# Designing a minibinder against phosphoglycerate mutase

The target is the 2,3-diphosphoglycerate-dependent phosphoglycerate mutase of Gammaproteobacteria. The site considered here consists mostly of loops, with some helix and strand, and includes nonpolar, polar and charged residues.

Target sequence: MPALIRRPFVFLRHGQSTRNLERRIGGQHDVALTPQGEDEAKRAGELLGDIDWSLAVSSPLQRAYRTAELALGRAPDRIVDGLMERHWGDLEGQPIPETIPYTSTPPGGESWQTFVERIATTLNALLDEAETPLIVGHSGLVRAVRGLTHGSPAGPRSANAIPLWIAPEGTENWVIRPFEPTDRLSACR

Starting binder, 64 residues: MSVYVEDFNEEQFQKLVEFLKEKGLVVEAPFKTFKSYLLEEFGNKELSEEELRDALKEFNKPDI

This is the structural model for those sequences.
Amino acid sequence: MPALIRRPFVFLRHGQSTRNLERRIGGQHDVALTPQGEDEAKRAGELLGDIDWSLAVSSPLQRAYRTAELALGRAPDRIVDGLMERHWGDLEGQPIPETIPYTSTPPGGESWQTFVERIATTLNALLDEAETPLIVGHSGLVRAVRGLTHGSPAGPRSANAIPLWIAPEGTENWVIRPFEPTDRLSACR
Amino acid sequence: MSVYVEDFNEEQFQKLVEFLKEKGLVVEAPFKTFKSYLLEEFGNKELSEEELRDALKEFNKPDI
Repeated sequence: MPALIRRPFVFLRHGQSTRNLERRIGGQHDVALTPQGEDEAKRAGELLGDIDWSLAVSSPLQRAYRTAELALGRAPDRIVDGLMERHWGDLEGQPIPETIPYTSTPPGGESWQTFVERIATTLNALLDEAETPLIVGHSGLVRAVRGLTHGSPAGPRSANAIPLWIAPEGTENWVIRPFEPTDRLSACR
Repeated sequence: MSVYVEDFNEEQFQKLVEFLKEKGLVVEAPFKTFKSYLLEEFGNKELSEEELRDALKEFNKPDI
């Protein structure tokens, strides 16, 4: 597992999708935002404020891309395939179970190791290229980041369209928390 | 029993985890991560055992 480059980024999970509303696994199925999801994306733009992002990127899945458009008021700079949600294989479209170990492999889907390596490789390329990029994607990325930074995917669920500040803290730790107005100054740098 | 979030400790957490595991639920949450979640969600509120169990179930739900 490659370590994450120790540079901050802002992460935005897409707004509510039709699969979120149905409480079914979306995975790589290319489902749309709900009207609520579109409103959430616009509010995310208000939370982020007027930032001149050095780089703003999105997963190619429409729920992420549309969220980026609504939050930014423009198209993202780039679509990045490596930001796609975990491939959940045969579980895609099925009801979300009450519990599921992220480290298990869904039949026909990505193993946890493969998914985490894909996210780490993708994030490191972006973090090497840009200072404090905006990255629009899916909840699985936050789980992968927790795996890379905390040794476990466990942690609070990611709310739809609430921007997260993800950054080094001290010499060896990382913080994952909601974006705050004071972070705008750091994002402009 | 009940406890203020700031006083919630690892022994109490382990009892919560054992309760959910006896119910057949997979629990992979680290204590520090769950305590941080409780502080963010509830502040230093006094939570009953049932409220703590419900919070751990919610924390452990997938966000796929």

All structures and binding effects described here are computed, not measured in a laboratory. Each candidate is made from, and compared with, the baseline: the best design up to that point. Mutations always refer to the binder.

## 1. D63W

The starting binder has no reliably predicted placement, so its Asp63 has no known partners. What does D63W, replacing a small acid with a large aromatic, do?

Predicted binding is reduced. The placement remains uncertain, so no contacts explain the result, and the starting design stays the baseline.

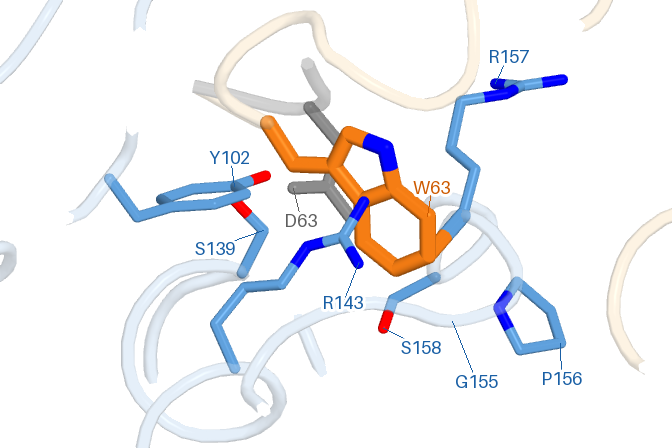
D63W near target Tyr102, Arg143 and Arg157, with the old side chain gray, the new one orange and target residues blue. Only one of the repeated predictions is pictured each time, with dashes for its possible hydrogen bonds; only those that persist from model to model count as bonds in the text.

## 2. P30T and I64V

Neither loop residue Pro30 nor terminal Ile64 has established contacts. What follows from making P30T and I64V together?

Predicted binding is greatly improved, and the binder takes a defined position. Thr30 only grazes target Ser152, while Val64 nestles among target Ile25, Trp88, Ile96, Ile100 and Tyr102. That hydrophobic cluster plausibly anchors the tail, but the pair cannot tell us which mutation deserves credit. Both enter the baseline.

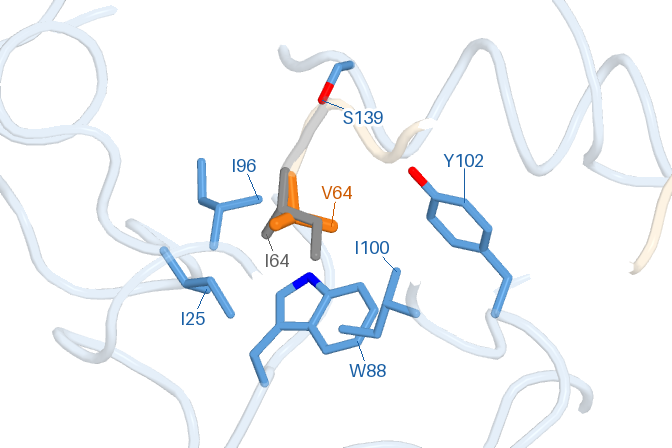
I64V with target Ile25, Trp88, Ile96, Ile100 and Tyr102.

## 3. E28H

The binder's loop residue Glu28 lies against target Pro101, Tyr102 and Thr103. It hydrogen-bonds to the Tyr102 and Thr103 backbone and the Thr103 side chain, and its own backbone bonds to target Ser152. How does E28H fare?

Predicted binding is sharply reduced, and the binder can no longer be placed reliably. An imidazole probably cannot reproduce the bonds accepted by a carboxylate. Glu28 stays.

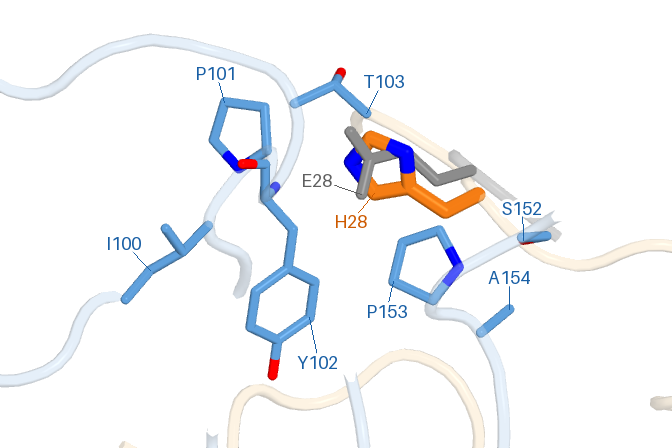
E28H beside target Pro101, Tyr102 and Thr103.

## 4. P62N

In the binder's tail, Pro62 rests on target Ile96, Glu98, Thr99 and Ile100. What happens with the polar substitution P62N?

The candidate is dropped, as predicted binding is reduced. Asn62 touches and hydrogen-bonds to target Tyr102 and Ile100, the latter through its backbone. However, binder Leu25, Val26 and Glu28 lose contacts with target Glu98, Thr99 and Thr103, respectively. Those losses may outweigh the new bonds.

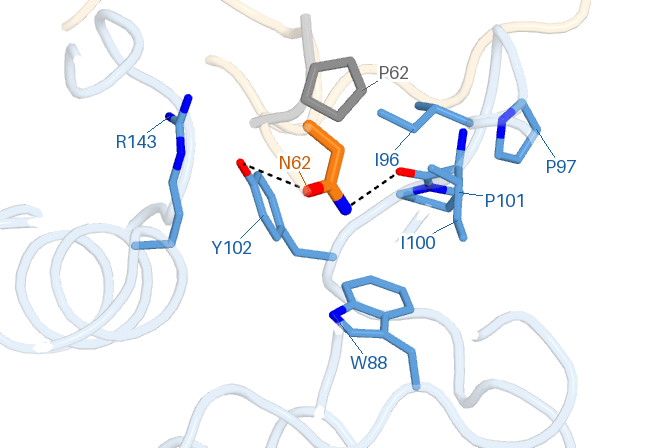
P62N with target Ile96, Ile100 and Tyr102.

## 5. V26I

Binder Val26, in a loop, touches target Pro101 and bonds through its backbone to Thr99. Does the extra carbon of V26I matter?

Predicted binding is essentially unchanged. Ile26 keeps both interactions, and the added carbon apparently finds nothing more to do. The baseline keeps valine.

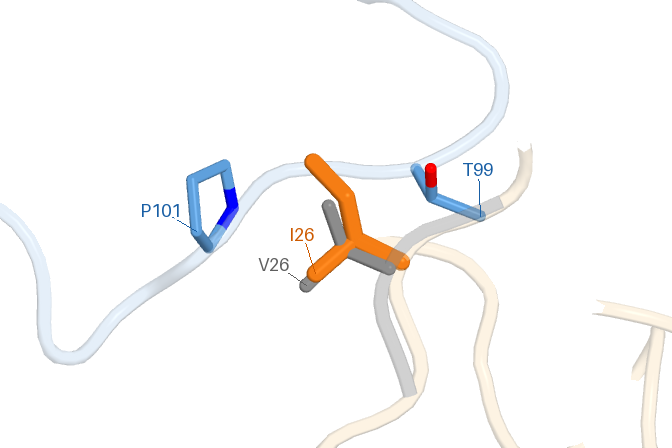
V26I next to target Thr99 and Pro101.

## 6. E28S

E28S puts a short hydroxyl side chain where binder Glu28 bonds to target Tyr102 and Thr103. What is the effect?

Predicted binding is greatly reduced, with no dependable placement left. Serine can hydrogen-bond, but probably lacks the reach, as well as the charge, to stand in. Glutamate is retained.

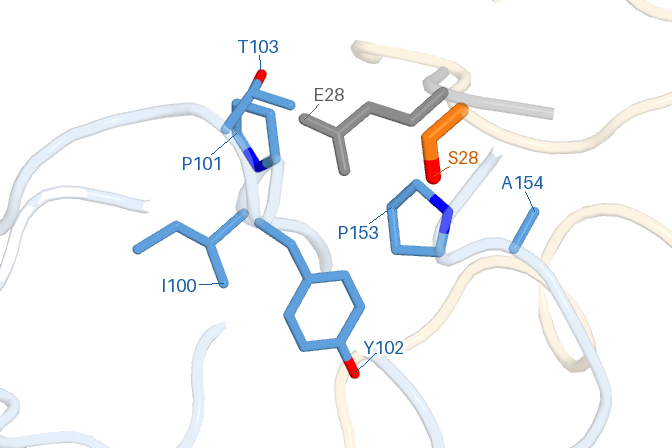
E28S near target Pro101, Tyr102 and Thr103.

## 7. A29L

The binder's loop residue Ala29 only brushes target Ser152 and Ala154. What comes of the larger hydrophobic side chain in A29L?

A large reduction in predicted binding follows, and the binder's position becomes uncertain. Crowding is a possible cause, since light contact need not mean spare room. Ala29 remains.

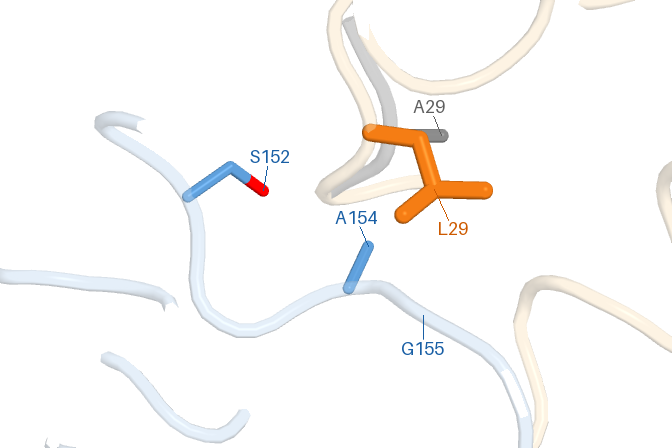
A29L, laid onto the earlier design's pose, with target Ser152, Ala154 and Gly155.

## 8. P62M

Binder Pro62 contacts target Ile96 and Glu98 through Ile100. How does the long, flexible side chain of P62M compare?

Predicted binding is reduced. Met62 instead reaches target Ile25, Trp88, Pro97 and Tyr102, while binder Val64 loses Tyr102. The two binder residues may be competing for one hydrophobic patch. The baseline stands.

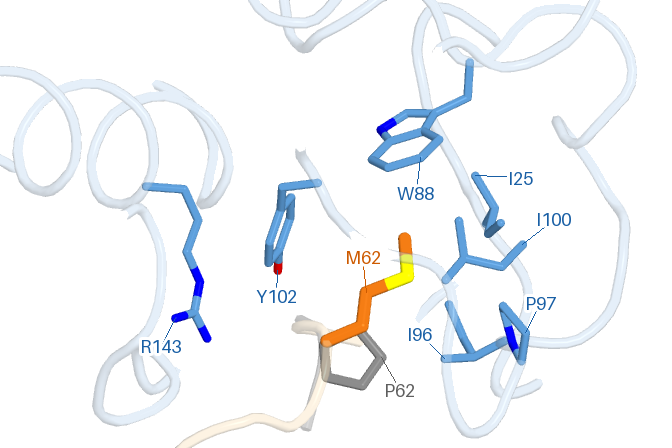
P62M with target Ile25, Trp88, Pro97 and Tyr102.

## 9. K61Y

In the tail, binder Lys61 lies against target Arg157 despite their like charges, and its backbone bonds to target Arg143. What does the uncharged ring of K61Y bring?

It brings reduced predicted binding and is set aside. Tyr61 still touches Arg157, but the backbone bond disappears. Binder Asp63 gains contact with Arg143 and a salt bridge to target Arg13, yet Asp63 and Val64 both lose target Tyr102, and Glu28 loses its packing against Thr103. This rearrangement may cost more than removing the repulsion saves.

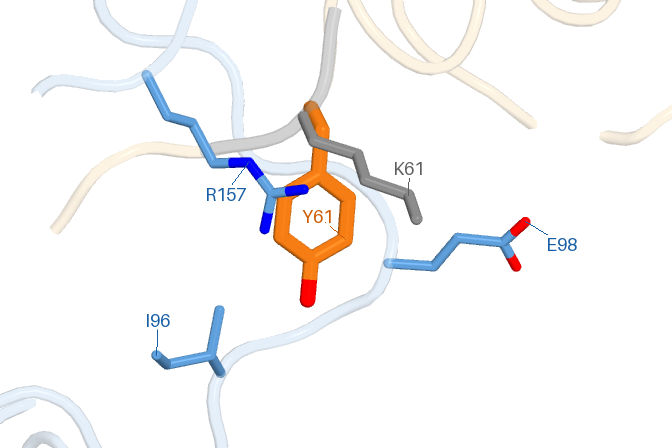
K61Y with target Ile96, Glu98 and Arg157.

## 10. P62A

P62A replaces the binder's proline ring, which sits on target Ile96 and Glu98 through Ile100, with a methyl group. How does predicted binding respond?

It is greatly improved, and Ala62 joins the baseline. Alanine still touches target Thr99 and Ile100 and adds a backbone-to-backbone hydrogen bond with Glu98, while binder Val26 gains Ile100. Unlike proline, alanine has a backbone NH to donate. So do asparagine and methionine, which suggests that small size matters too.

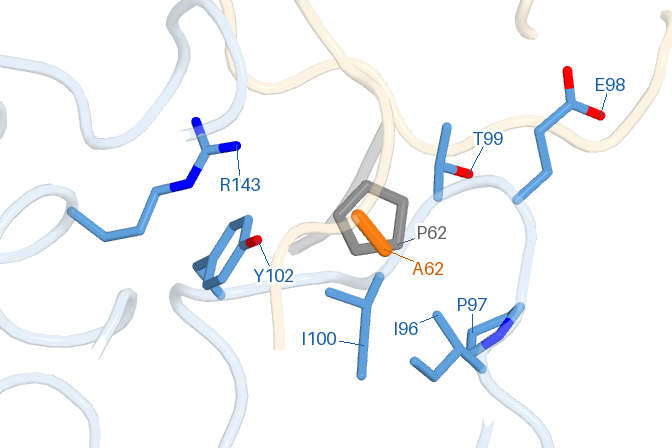
P62A with target Glu98, Thr99 and Ile100.

## 11. A29N

Binder Ala29 makes glancing contact with target Ser152 and Ala154. What if A29N places an amide there?

Predicted binding is strongly reduced, and the placement is again unreliable. Polar asparagine and nonpolar leucine behave alike, pointing to size as the likely problem. Alanine is kept.

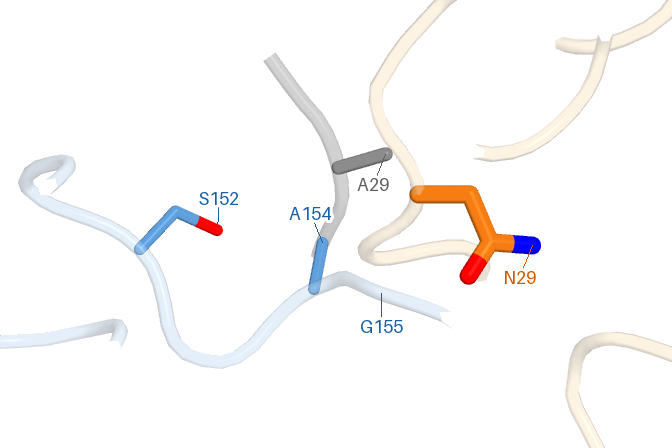
A29N beside target Ser152, Ala154 and Gly155.

## 12. E58K

Glu58, in the binder's third helix, forms a salt bridge with target Arg157. What does reversing its charge with E58K do?

The reversal greatly reduces predicted binding. Lys58 has no lasting partner on the target, although the backbone of binder Ala62 gains a bond to Arg157. Trading attraction for possible repulsion is the likely cause, and Glu58 stays.

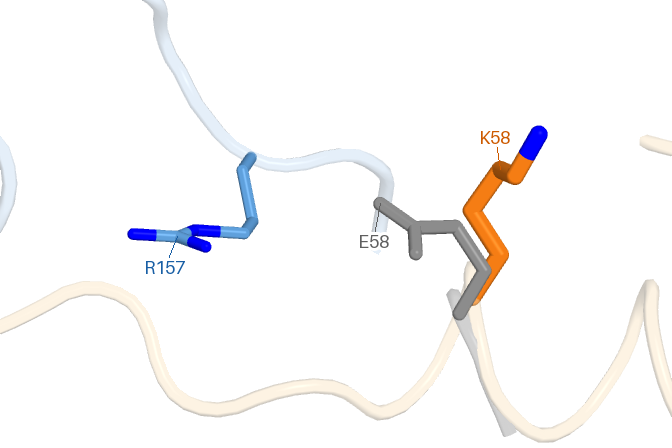
E58K and target Arg157.

## 13. F59L and K61I

Phe59, in the binder's third helix, covers target Ala154, Gly155 and Pro156, with a backbone-to-backbone bond to Gly155. Binder Lys61 contacts target Arg143 and Arg157. How do F59L and K61I fare together?

They leave predicted binding about unchanged and are not adopted. Leu59 preserves the phenylalanine's contacts and adds a backbone bond to Arg143, while Ile61 keeps both arginine contacts without the like charge. Binder Val26 and Lys57 gain target Thr99 and Glu98, respectively. Both mutations may be tolerated, or their effects may cancel.

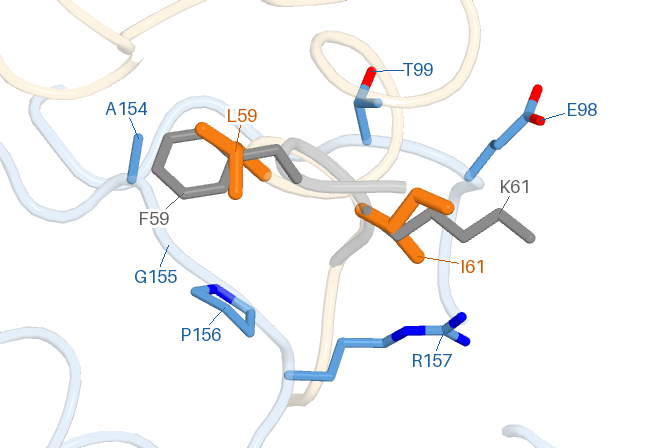
F59L and K61I with target Ala154, Gly155, Pro156 and Arg157.

## 14. V64I

Binder Val64 sits among target Ile25, Trp88, Ile96, Ile100 and Tyr102. What happens when V64I restores the original residue?

Predicted binding is reduced, so valine remains. Ile64 keeps Ile25, Trp88 and Ile100 but loses Ile96 and Tyr102, suggesting that the larger side chain seats less well. Valine therefore helps in this baseline, though the contribution of binder Thr30 is still unknown.

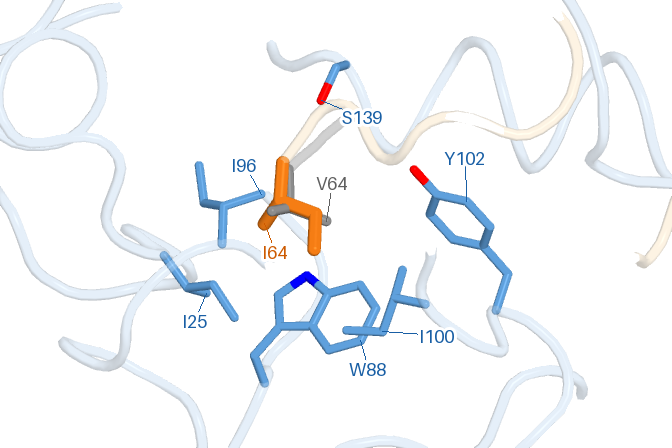
V64I with target Ile25, Trp88, Ile96, Ile100 and Tyr102.

## 15. E28D

Binder Glu28 still contacts target Pro101 through Thr103 and Ser152, and now touches Pro153 too. What does E28D, keeping the charge on a shorter side chain, change?

This candidate has reduced predicted binding and is discarded. Asp28 retains only Pro153 and the backbone bond to Ser152. Charge alone seems insufficient: the carboxylate probably needs glutamate's length to reach Tyr102 and Thr103.

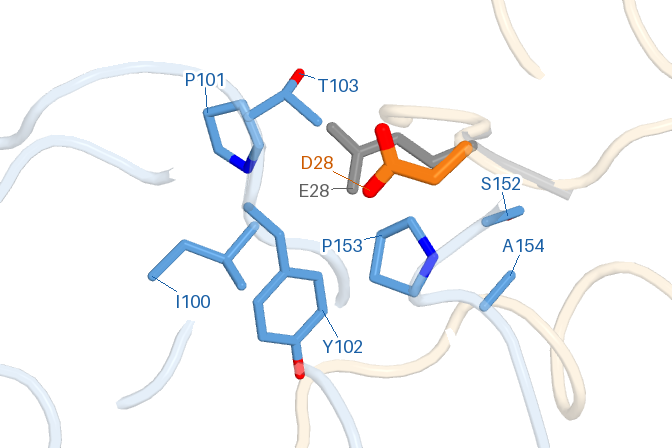
E28D with target Tyr102, Thr103, Ser152 and Pro153.

## 16. K61A and A62K

Binder Lys61 contacts target Arg143 and Arg157, while Ala62 bonds to target Glu98 and touches Thr99 and Ile100. What results from swapping them with K61A and A62K?

Predicted binding is much reduced. Ala61 keeps only the Arg143 backbone bond, and Lys62 trades alanine's partners for target Pro101 and Tyr102. Binder Val26 loses its Thr99 bond and Ile100 contact, and Glu28 its packing against Thr103. Bulk at position 62 is a plausible cause, but neither mutation is isolated. Neither is kept.

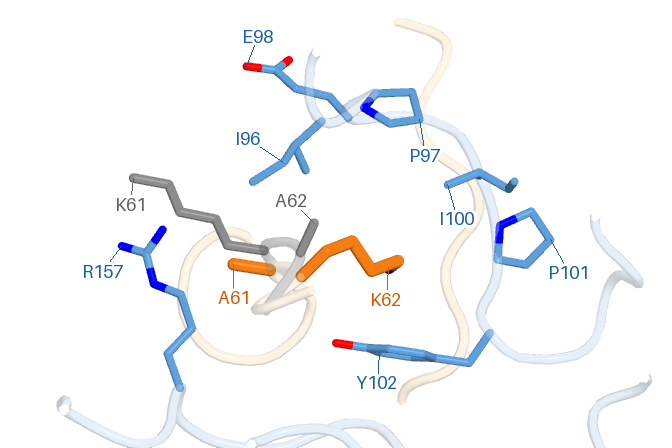
K61A and A62K with target Glu98, Ile100, Tyr102 and Arg157.

## 17. N60V

Asn60, in the binder's third helix, only skims target Glu98, Thr99 and Ala154. What does the nonpolar substitution N60V do?

Predicted binding is improved, and Val60 enters the baseline. Valine skims the same residues. Binder Asp63 gains contact with target Arg143, while Lys61 loses its bond to Arg143 and Glu28 loses target Pro153. These shifts do not clearly explain the gain.

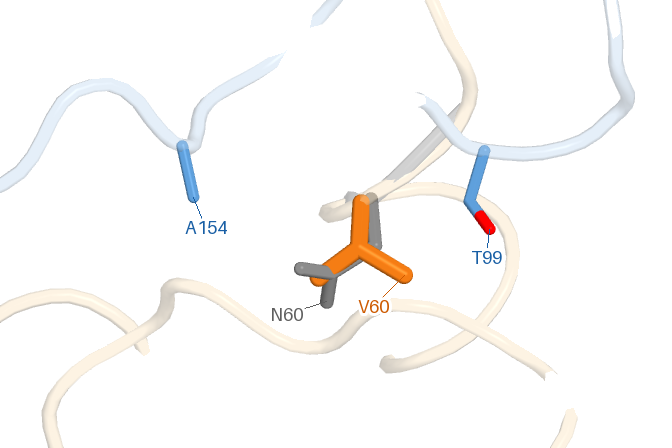
N60V near target Thr99 and Ala154.

## The resulting design

The best design carries P30T, N60V, P62A and I64V. Its predicted binding is greatly improved over the start, with a confidently modelled interface.

Final sequence: MSVYVEDFNEEQFQKLVEFLKEKGLVVEATFKTFKSYLLEEFGNKELSEEELRDALKEFVKADV

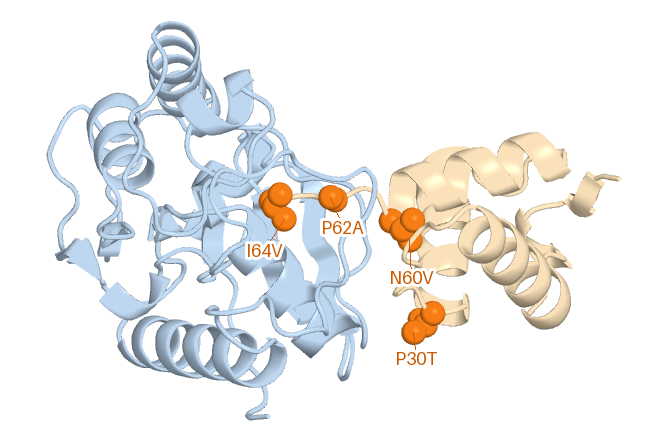
The final complex, with the target pale blue, the binder pale orange and side chains that differ from the start as orange spheres.

## What this target wants

The predictions favor a binder tail with compact side chains: valine at 64 for the cluster of target Ile25, Trp88, Ile96 and Ile100, and alanine at 62, whose backbone pairs with target Glu98. Valine is also preferred to asparagine at 60.

They favor glutamate at binder position 28 to reach target Tyr102 and Thr103, and at 58 to pair with Arg157. In the final model, binder Asp63 forms salt bridges with target Arg13 and Arg143 and hydrogen bonds with Tyr102, Ser139 and Ser158, suggesting that an acid suits this position too.

Nonpolar side chains support these anchors, with binder Leu25 and Val26 along target Glu98 through Pro101, and Phe59 over target Ala154 through Pro156. Binder Thr33 and Tyr37 touch target His150 and Pro156, respectively, but are untested.

The predictions argue against enlarging binder positions 29, 62 or 64, shortening or replacing Glu28, putting a positive charge at 58, or placing tyrosine at 61.